Biochemist: The target is a PBP domain-containing protein from Cellvibrionales.

Target sequence: MRALPFLAWLAIVALSANASAEPILIHNPDLQGEDFSTRSLVKVYAMQKRVWSDGTAVRVFVMPDDSETHRQFVADYLRMQPYQLNRLWHRLVFSGTGTRPREVNSVKEMIEQVRNTPGAIGYIDSADAGAVDAAMKTGSDHE

Starting minibinder sequence: NDLMVTVRPRAMRTFLESLGAPEFVRPFERALRDRRAVRRVLDELVRARGIDSQEVEDGGFLFRFRPPPRRQ

Structural biologist: The structures and effects we discuss are predictions from a structural model, plausible but not verified by measurement.

Biochemist: Would the binder's L3G variant bind the target less well than the starting sequence?

Structural biologist: Yes, it is predicted to bind less well. L3, in the binder's first strand, nestles against target I26, V114, R115 and V132. Glycine gives all that up and only grazes target M136, probably leaving a largely hydrophobic patch unfilled. The start remains the parent sequence.

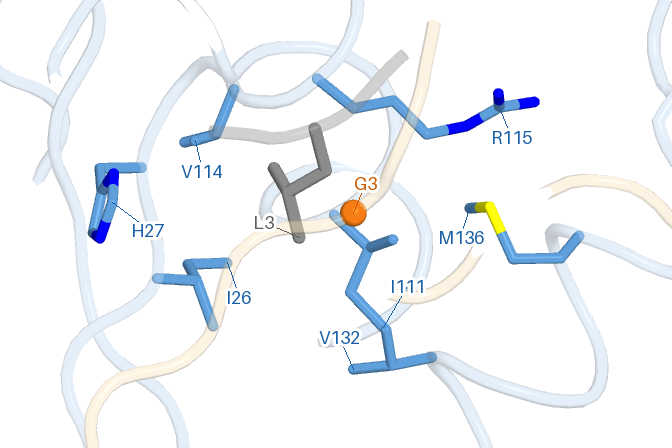
L3G near target I26, V114, R115 and V132, with the old side chain gray, the new residue orange and target residues blue. Here and below, any dashes link polar atoms that lie close in one sampled model; the text follows the consensus of the predictions, so the two can differ.

Biochemist: Does F15N favour binding or disfavour it?

Structural biologist: It strongly disfavours it in the model. F15, on the binder's first helix, rests against target I24 and A129. The smaller, polar asparagine hardly reaches them, which suggests that this nonpolar surface needs a bulky partner.

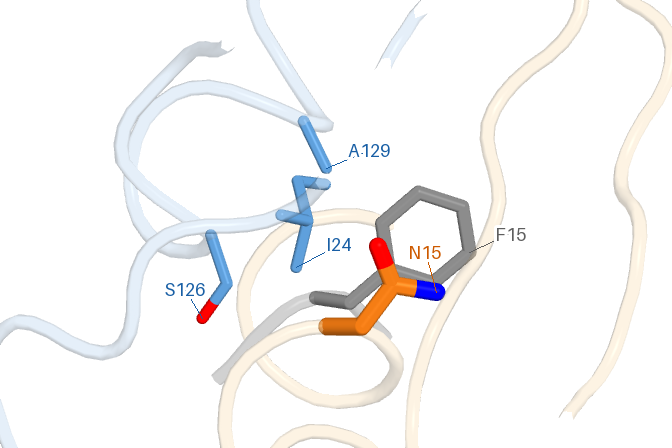
F15N beside target I24, S126 and A129.

Biochemist: Is the S18V variant worth pursuing for binding?

Structural biologist: No, it is expected to bind worse. S18, further along that helix, hydrogen-bonds to the backbone of target A127, while its own backbone bonds to that of target G130. Valine still touches target A127 and A129 but makes neither bond, so the small hydroxyl may help seat the helix.

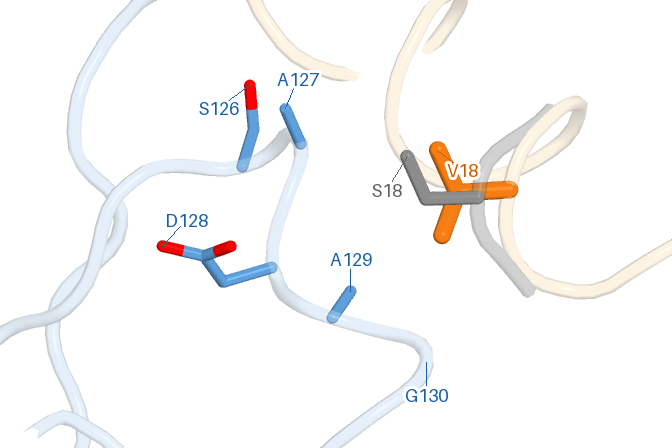
S18V beside target A127, A129 and G130.

Biochemist: What does N1Y+R10D+D58E do to complex formation?

Structural biologist: Complex formation is predicted to be disfavoured. In the first helix, R10D turns a salt bridge with target E22 into a meeting of negative charges. At the binder's tip, Y1 trades some hydrogen bonding for packing against target R115 and N116, and loop residue 58 stays acidic near target D35. The charge reversal is a plausible cause, but this step doesn't isolate it.

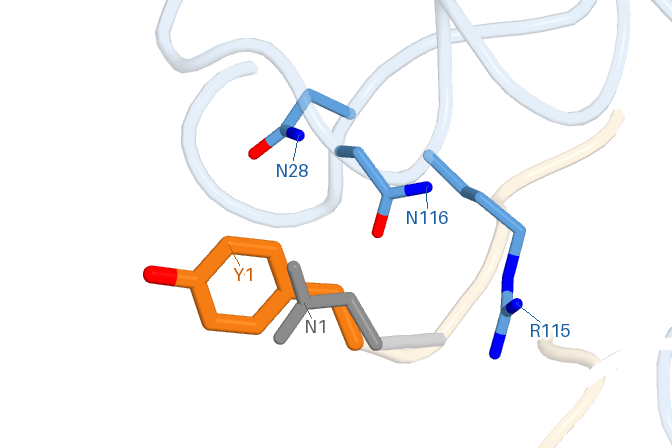
N1Y beside target N28, R115 and N116.

Biochemist: Is the N1L variant a poorer binder than the parent sequence?

Structural biologist: No, it is modelled as an equivalent binder. Leucine keeps the backbone hydrogen bond to target R115 but drops the asparagine side chain's bonds to target R115 and N116. Those seem to add little, perhaps because water competes for them at a chain end. N1 stays.

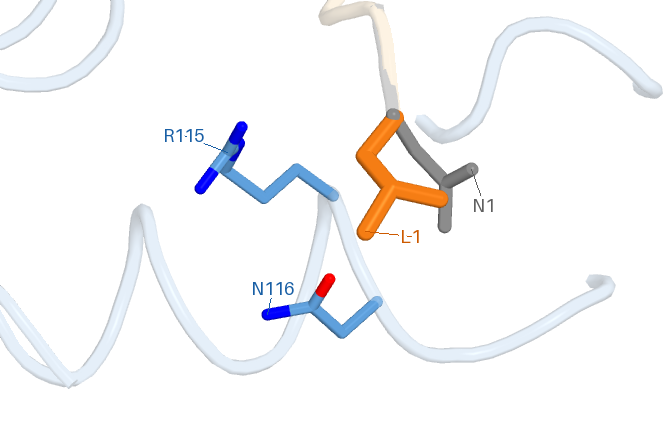
N1L beside target R115 and N116.

Biochemist: Would S18Y+L19A+R70L bind less well than the parent sequence?

Structural biologist: Yes, less well, by prediction. Y18 loses the hydrogen bond to target A127, and its helix neighbour L19, only lightly in contact before, shrinks to alanine. In the binder's tail, R70L removes salt bridges to target D141 and E143. Any of these could contribute.

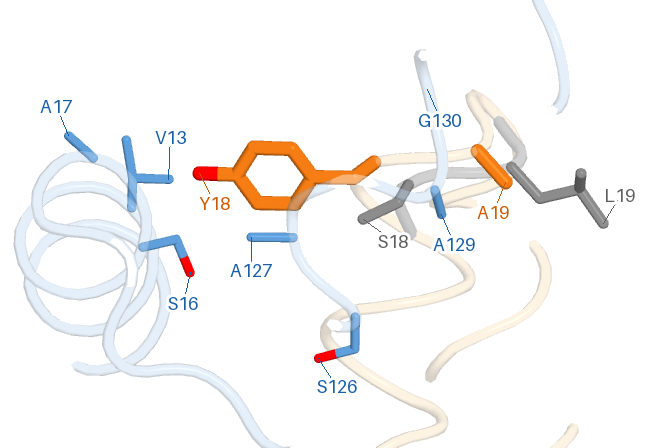
S18Y+L19A near target S126, A127, A129 and G130.

Biochemist: Does P68W favour binding or disfavour it?

Structural biologist: Neither, the prediction suggests. P68, in the tail, leans on target K137. Tryptophan keeps that contact and adds packing against target M136, while its backbone hydrogen-bonds to target M136 and S140. Extra contacts need not mean a better design, and the mutation isn't kept.

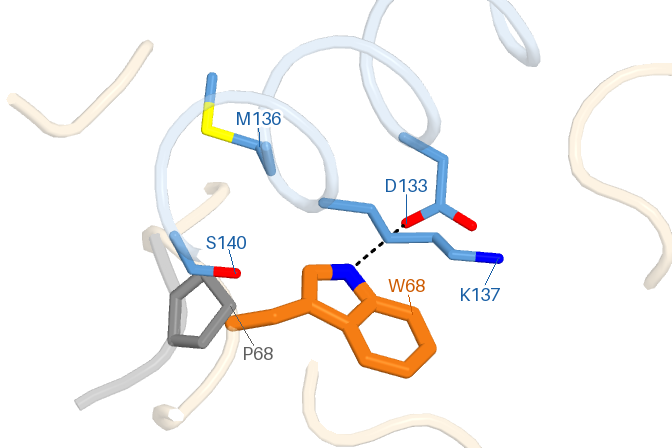
P68W beside target M136, K137 and S140.

Biochemist: Is T6V+P67A+P68A worth pursuing for binding?

Structural biologist: Yes, it is predicted to bind better, and it becomes the parent sequence. V6 preserves the first strand's backbone pairing with target L25 and, with a methyl replacing the hydroxyl, also packs against that leucine. In the tail, A67 loosens its contact with target M136, while A68 gains a backbone hydrogen bond to it, possibly because alanine has the amide hydrogen that proline lacks. W68 makes such a bond without benefit, though, and no single mutation can take the credit.

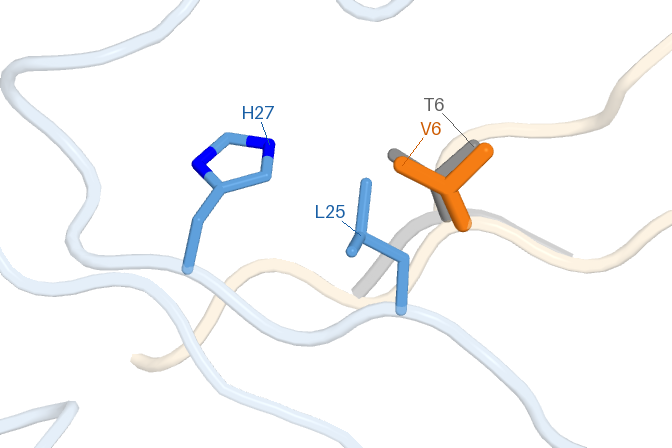
T6V beside target L25 and H27.

Biochemist: How does A11T affect complex formation?

Structural biologist: It is predicted to leave it unaffected. A11, in the first helix, now only skims target E22, I24 and S126. Threonine packs against E22 and hydrogen-bonds to it, which may merely repay the cost of shedding water. A11 stays.

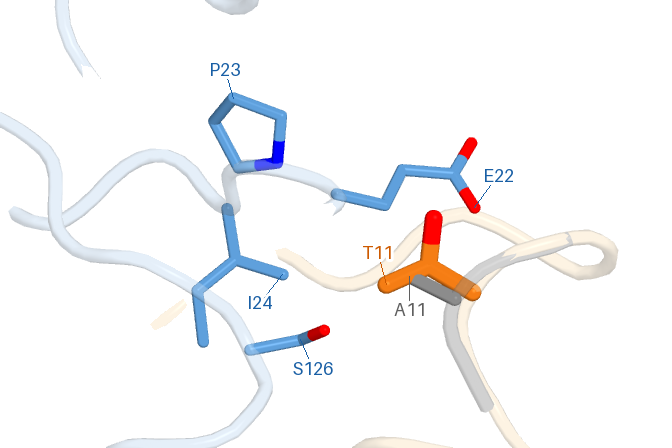
A11T beside target E22, I24 and S126.

Biochemist: Is the V5L variant a poorer binder than the parent sequence?

Structural biologist: No, its computed binding is equivalent. V5, in the first strand, lies against target I24 and I26, and leucine reaches target V132 as well. Valine apparently covers this hydrophobic patch well enough, and it is retained.

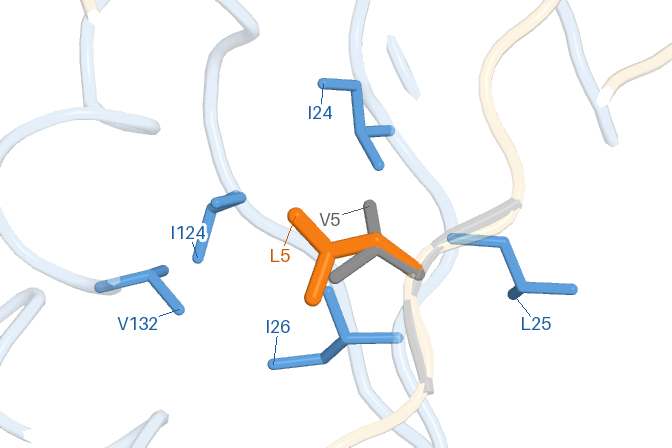
V5L beside target I24, I26 and V132.

Biochemist: Would the F15K variant bind less well than the parent sequence?

Structural biologist: Yes, far less well in the model. Lysine still touches target A129 but loses target I24, and binder T14 and S18 both let go of target A127. A flexible, charged side chain seems a poor substitute for the ring in holding this helix against a nonpolar surface.

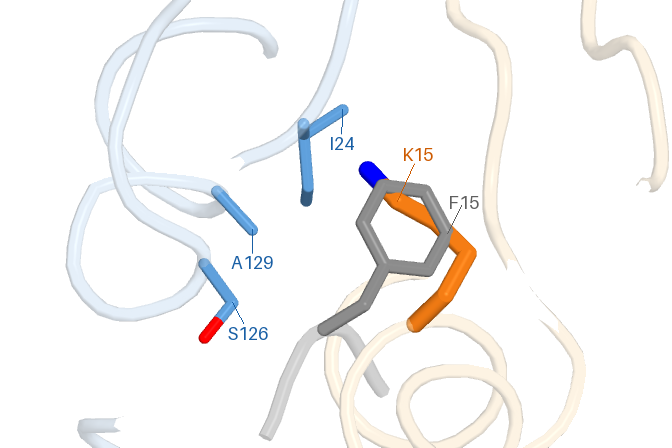
F15K beside target I24, S126 and A129.

Biochemist: Does V7A+F65Y+R71Y favour binding or disfavour it?

Structural biologist: It is predicted to disfavour it. In the first strand, A7 scarcely reaches target I24, where valine fits snugly, and binder V5 loses target I26. Y65, in the third strand, keeps phenylalanine's contacts with target V132, D133 and M136, while Y71 in the tail just brushes target S140. Thinner strand packing is a reasonable explanation, though the mutations aren't separated.

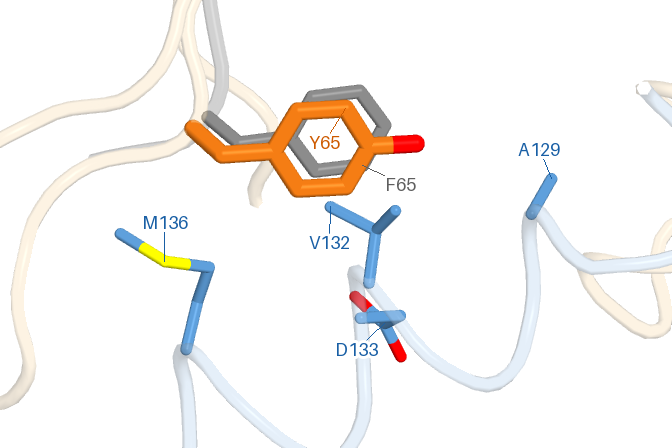
F65Y beside target V132, D133 and M136.

Biochemist: Is T14N+F15Y+A67S worth pursuing?

Structural biologist: Not for binding, which is predicted to be unchanged, so the parent sequence stands. Y15 holds target I24 and A129 as phenylalanine does, consistent with a need for a large aromatic ring. Beside it, N14 keeps target S126 but loses target A127, and S67 in the tail is as peripheral as alanine.

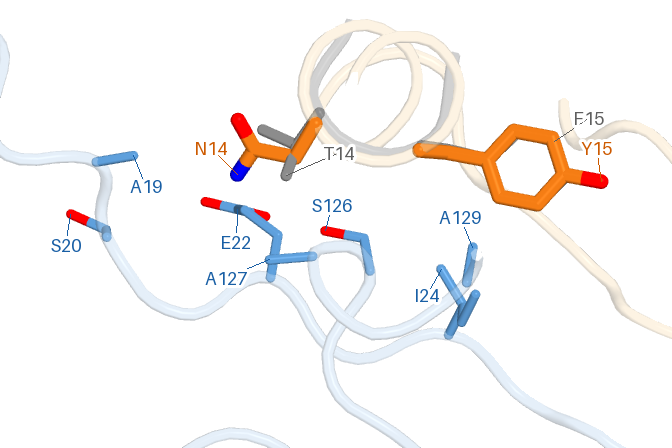
T14N+F15Y near target I24, S126, A127 and A129.

Biochemist: What is the outlook for complex formation with F15H+L19W+R64L?

Structural biologist: It is predicted to be strongly disfavoured. H15 loses target I24, W19 keeps target D133 but loses target A129, and R64L, in the third strand, removes faint contacts with target P29 and Q32. The blame can't be apportioned, but the smaller, more polar histidine echoes F15N and F15K in failing to cover I24.

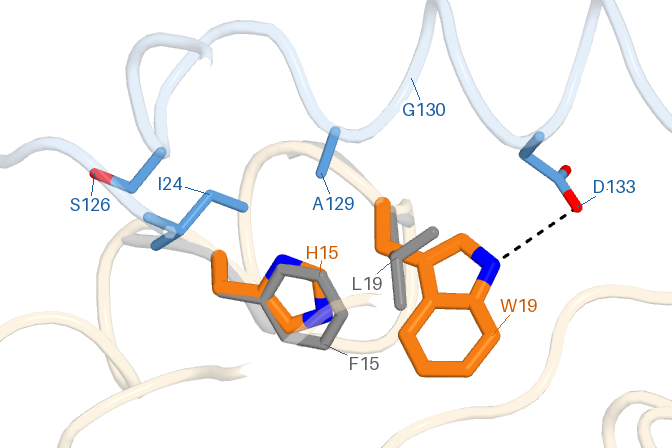
F15H+L19W near target I24, A129 and D133, with the old binder laid onto the new pose.

Biochemist: Is the L3E variant a poorer binder than the parent sequence?

Structural biologist: Yes, it is modelled as a much poorer binder. Glutamate stays against target R115, V132 and M136 but loses target I26 and V114, and forms no salt bridge with the arginine. As with glycine, hydrophobic packing is lost, and partly burying a charge probably adds a further cost.

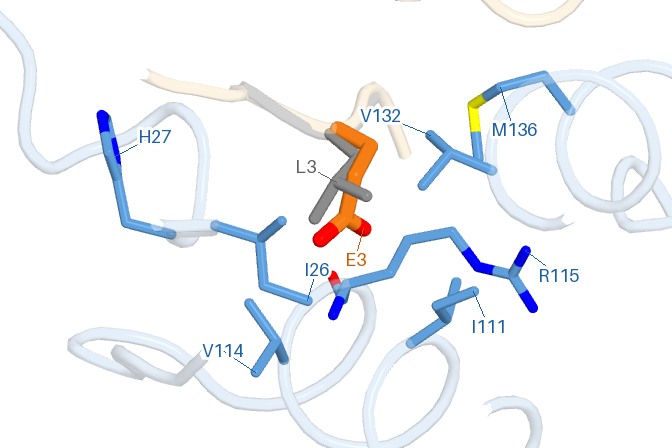
L3E among target I26, V114, R115, V132 and M136.

Biochemist: Would M4L+A11H+A67M bind less well than the parent sequence?

Structural biologist: No, about as well, by prediction. L4 keeps the strand pairing with target H27 and adds target Q32, H11 settles against target E22 and I24, and M67 against target R115 and M136. Meanwhile binder V6 loses its packing with target L25, and binder R10 its salt bridge with target E22. Gains and losses may cancel, and the mutations aren't carried forward.

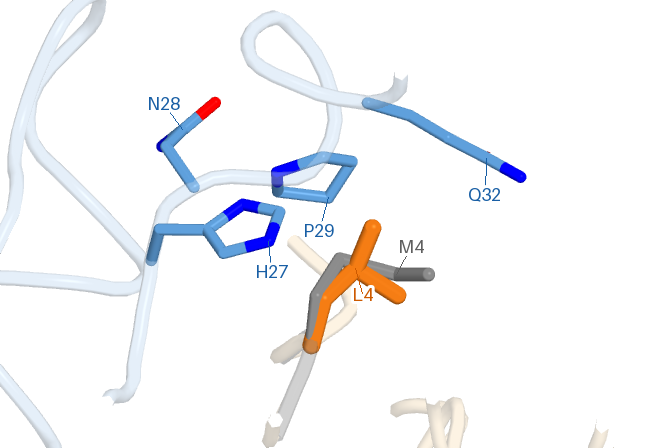
M4L beside target H27, P29 and Q32.

Biochemist: Does L45F favour binding or disfavour it?

Structural biologist: It favours it in the model, and it is kept. Position 45 lies in the binder's third helix, where neither side chain makes lasting contact with the target. Elsewhere, binder M4 gains target Q32 and binder S18 loses target A129, which doesn't explain the result. An effect on the binder's own fold is possible, but that is conjecture.

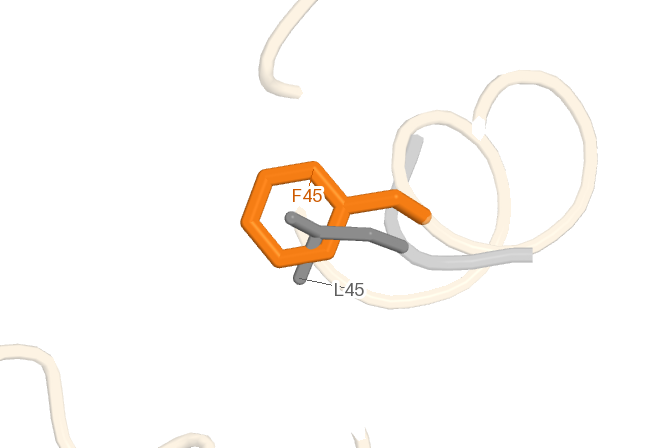
L45F in the binder, with no target residue close enough to be drawn.

Biochemist: Which design comes out best overall?

Structural biologist: The one carrying T6V+L45F+P67A+P68A, which is predicted to bind far better than the start, with a confidently modelled interface.

Its sequence: NDLMVVVRPRAMRTFLESLGAPEFVRPFERALRDRRAVRRVLDEFVRARGIDSQEVEDGGFLFRFRAAPRRQ

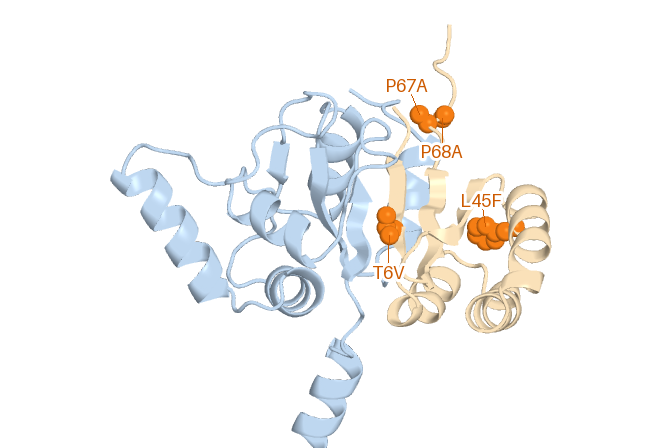
The whole final complex, with the target pale blue, the binder pale orange and the side chains of T6V+L45F+P67A+P68A as orange spheres.

Biochemist: So what does this target want from a binder?

Structural biologist: The predictions favour a strand whose backbone pairs with target L25 and H27 through binder positions 6 and 4, and whose side chains are hydrophobic. That means leucine at 3 for the patch around target I26 and V114, valine or leucine at 5, and probably valine rather than alanine at 7.

On the binder's first helix, they favour phenylalanine at 15 over target I24 and A129, with tyrosine apparently tolerated, and serine at 18 to bond with the backbone of target A127. Binder F65 covers target V132, D133 and M136. Valine at 6 together with alanines at 67 and 68 is favoured as a set, and phenylalanine at 45 helps from outside the interface.

The clearest things to avoid are glycine or glutamate at binder position 3, small polar or charged residues at 15, and valine at 18. An acid facing target E22 is also suspect. Extra contacts from binder positions 5, 11 or 68 bring no predicted gain on their own, so preserving the hydrophobic anchors at 3 and 15 comes first.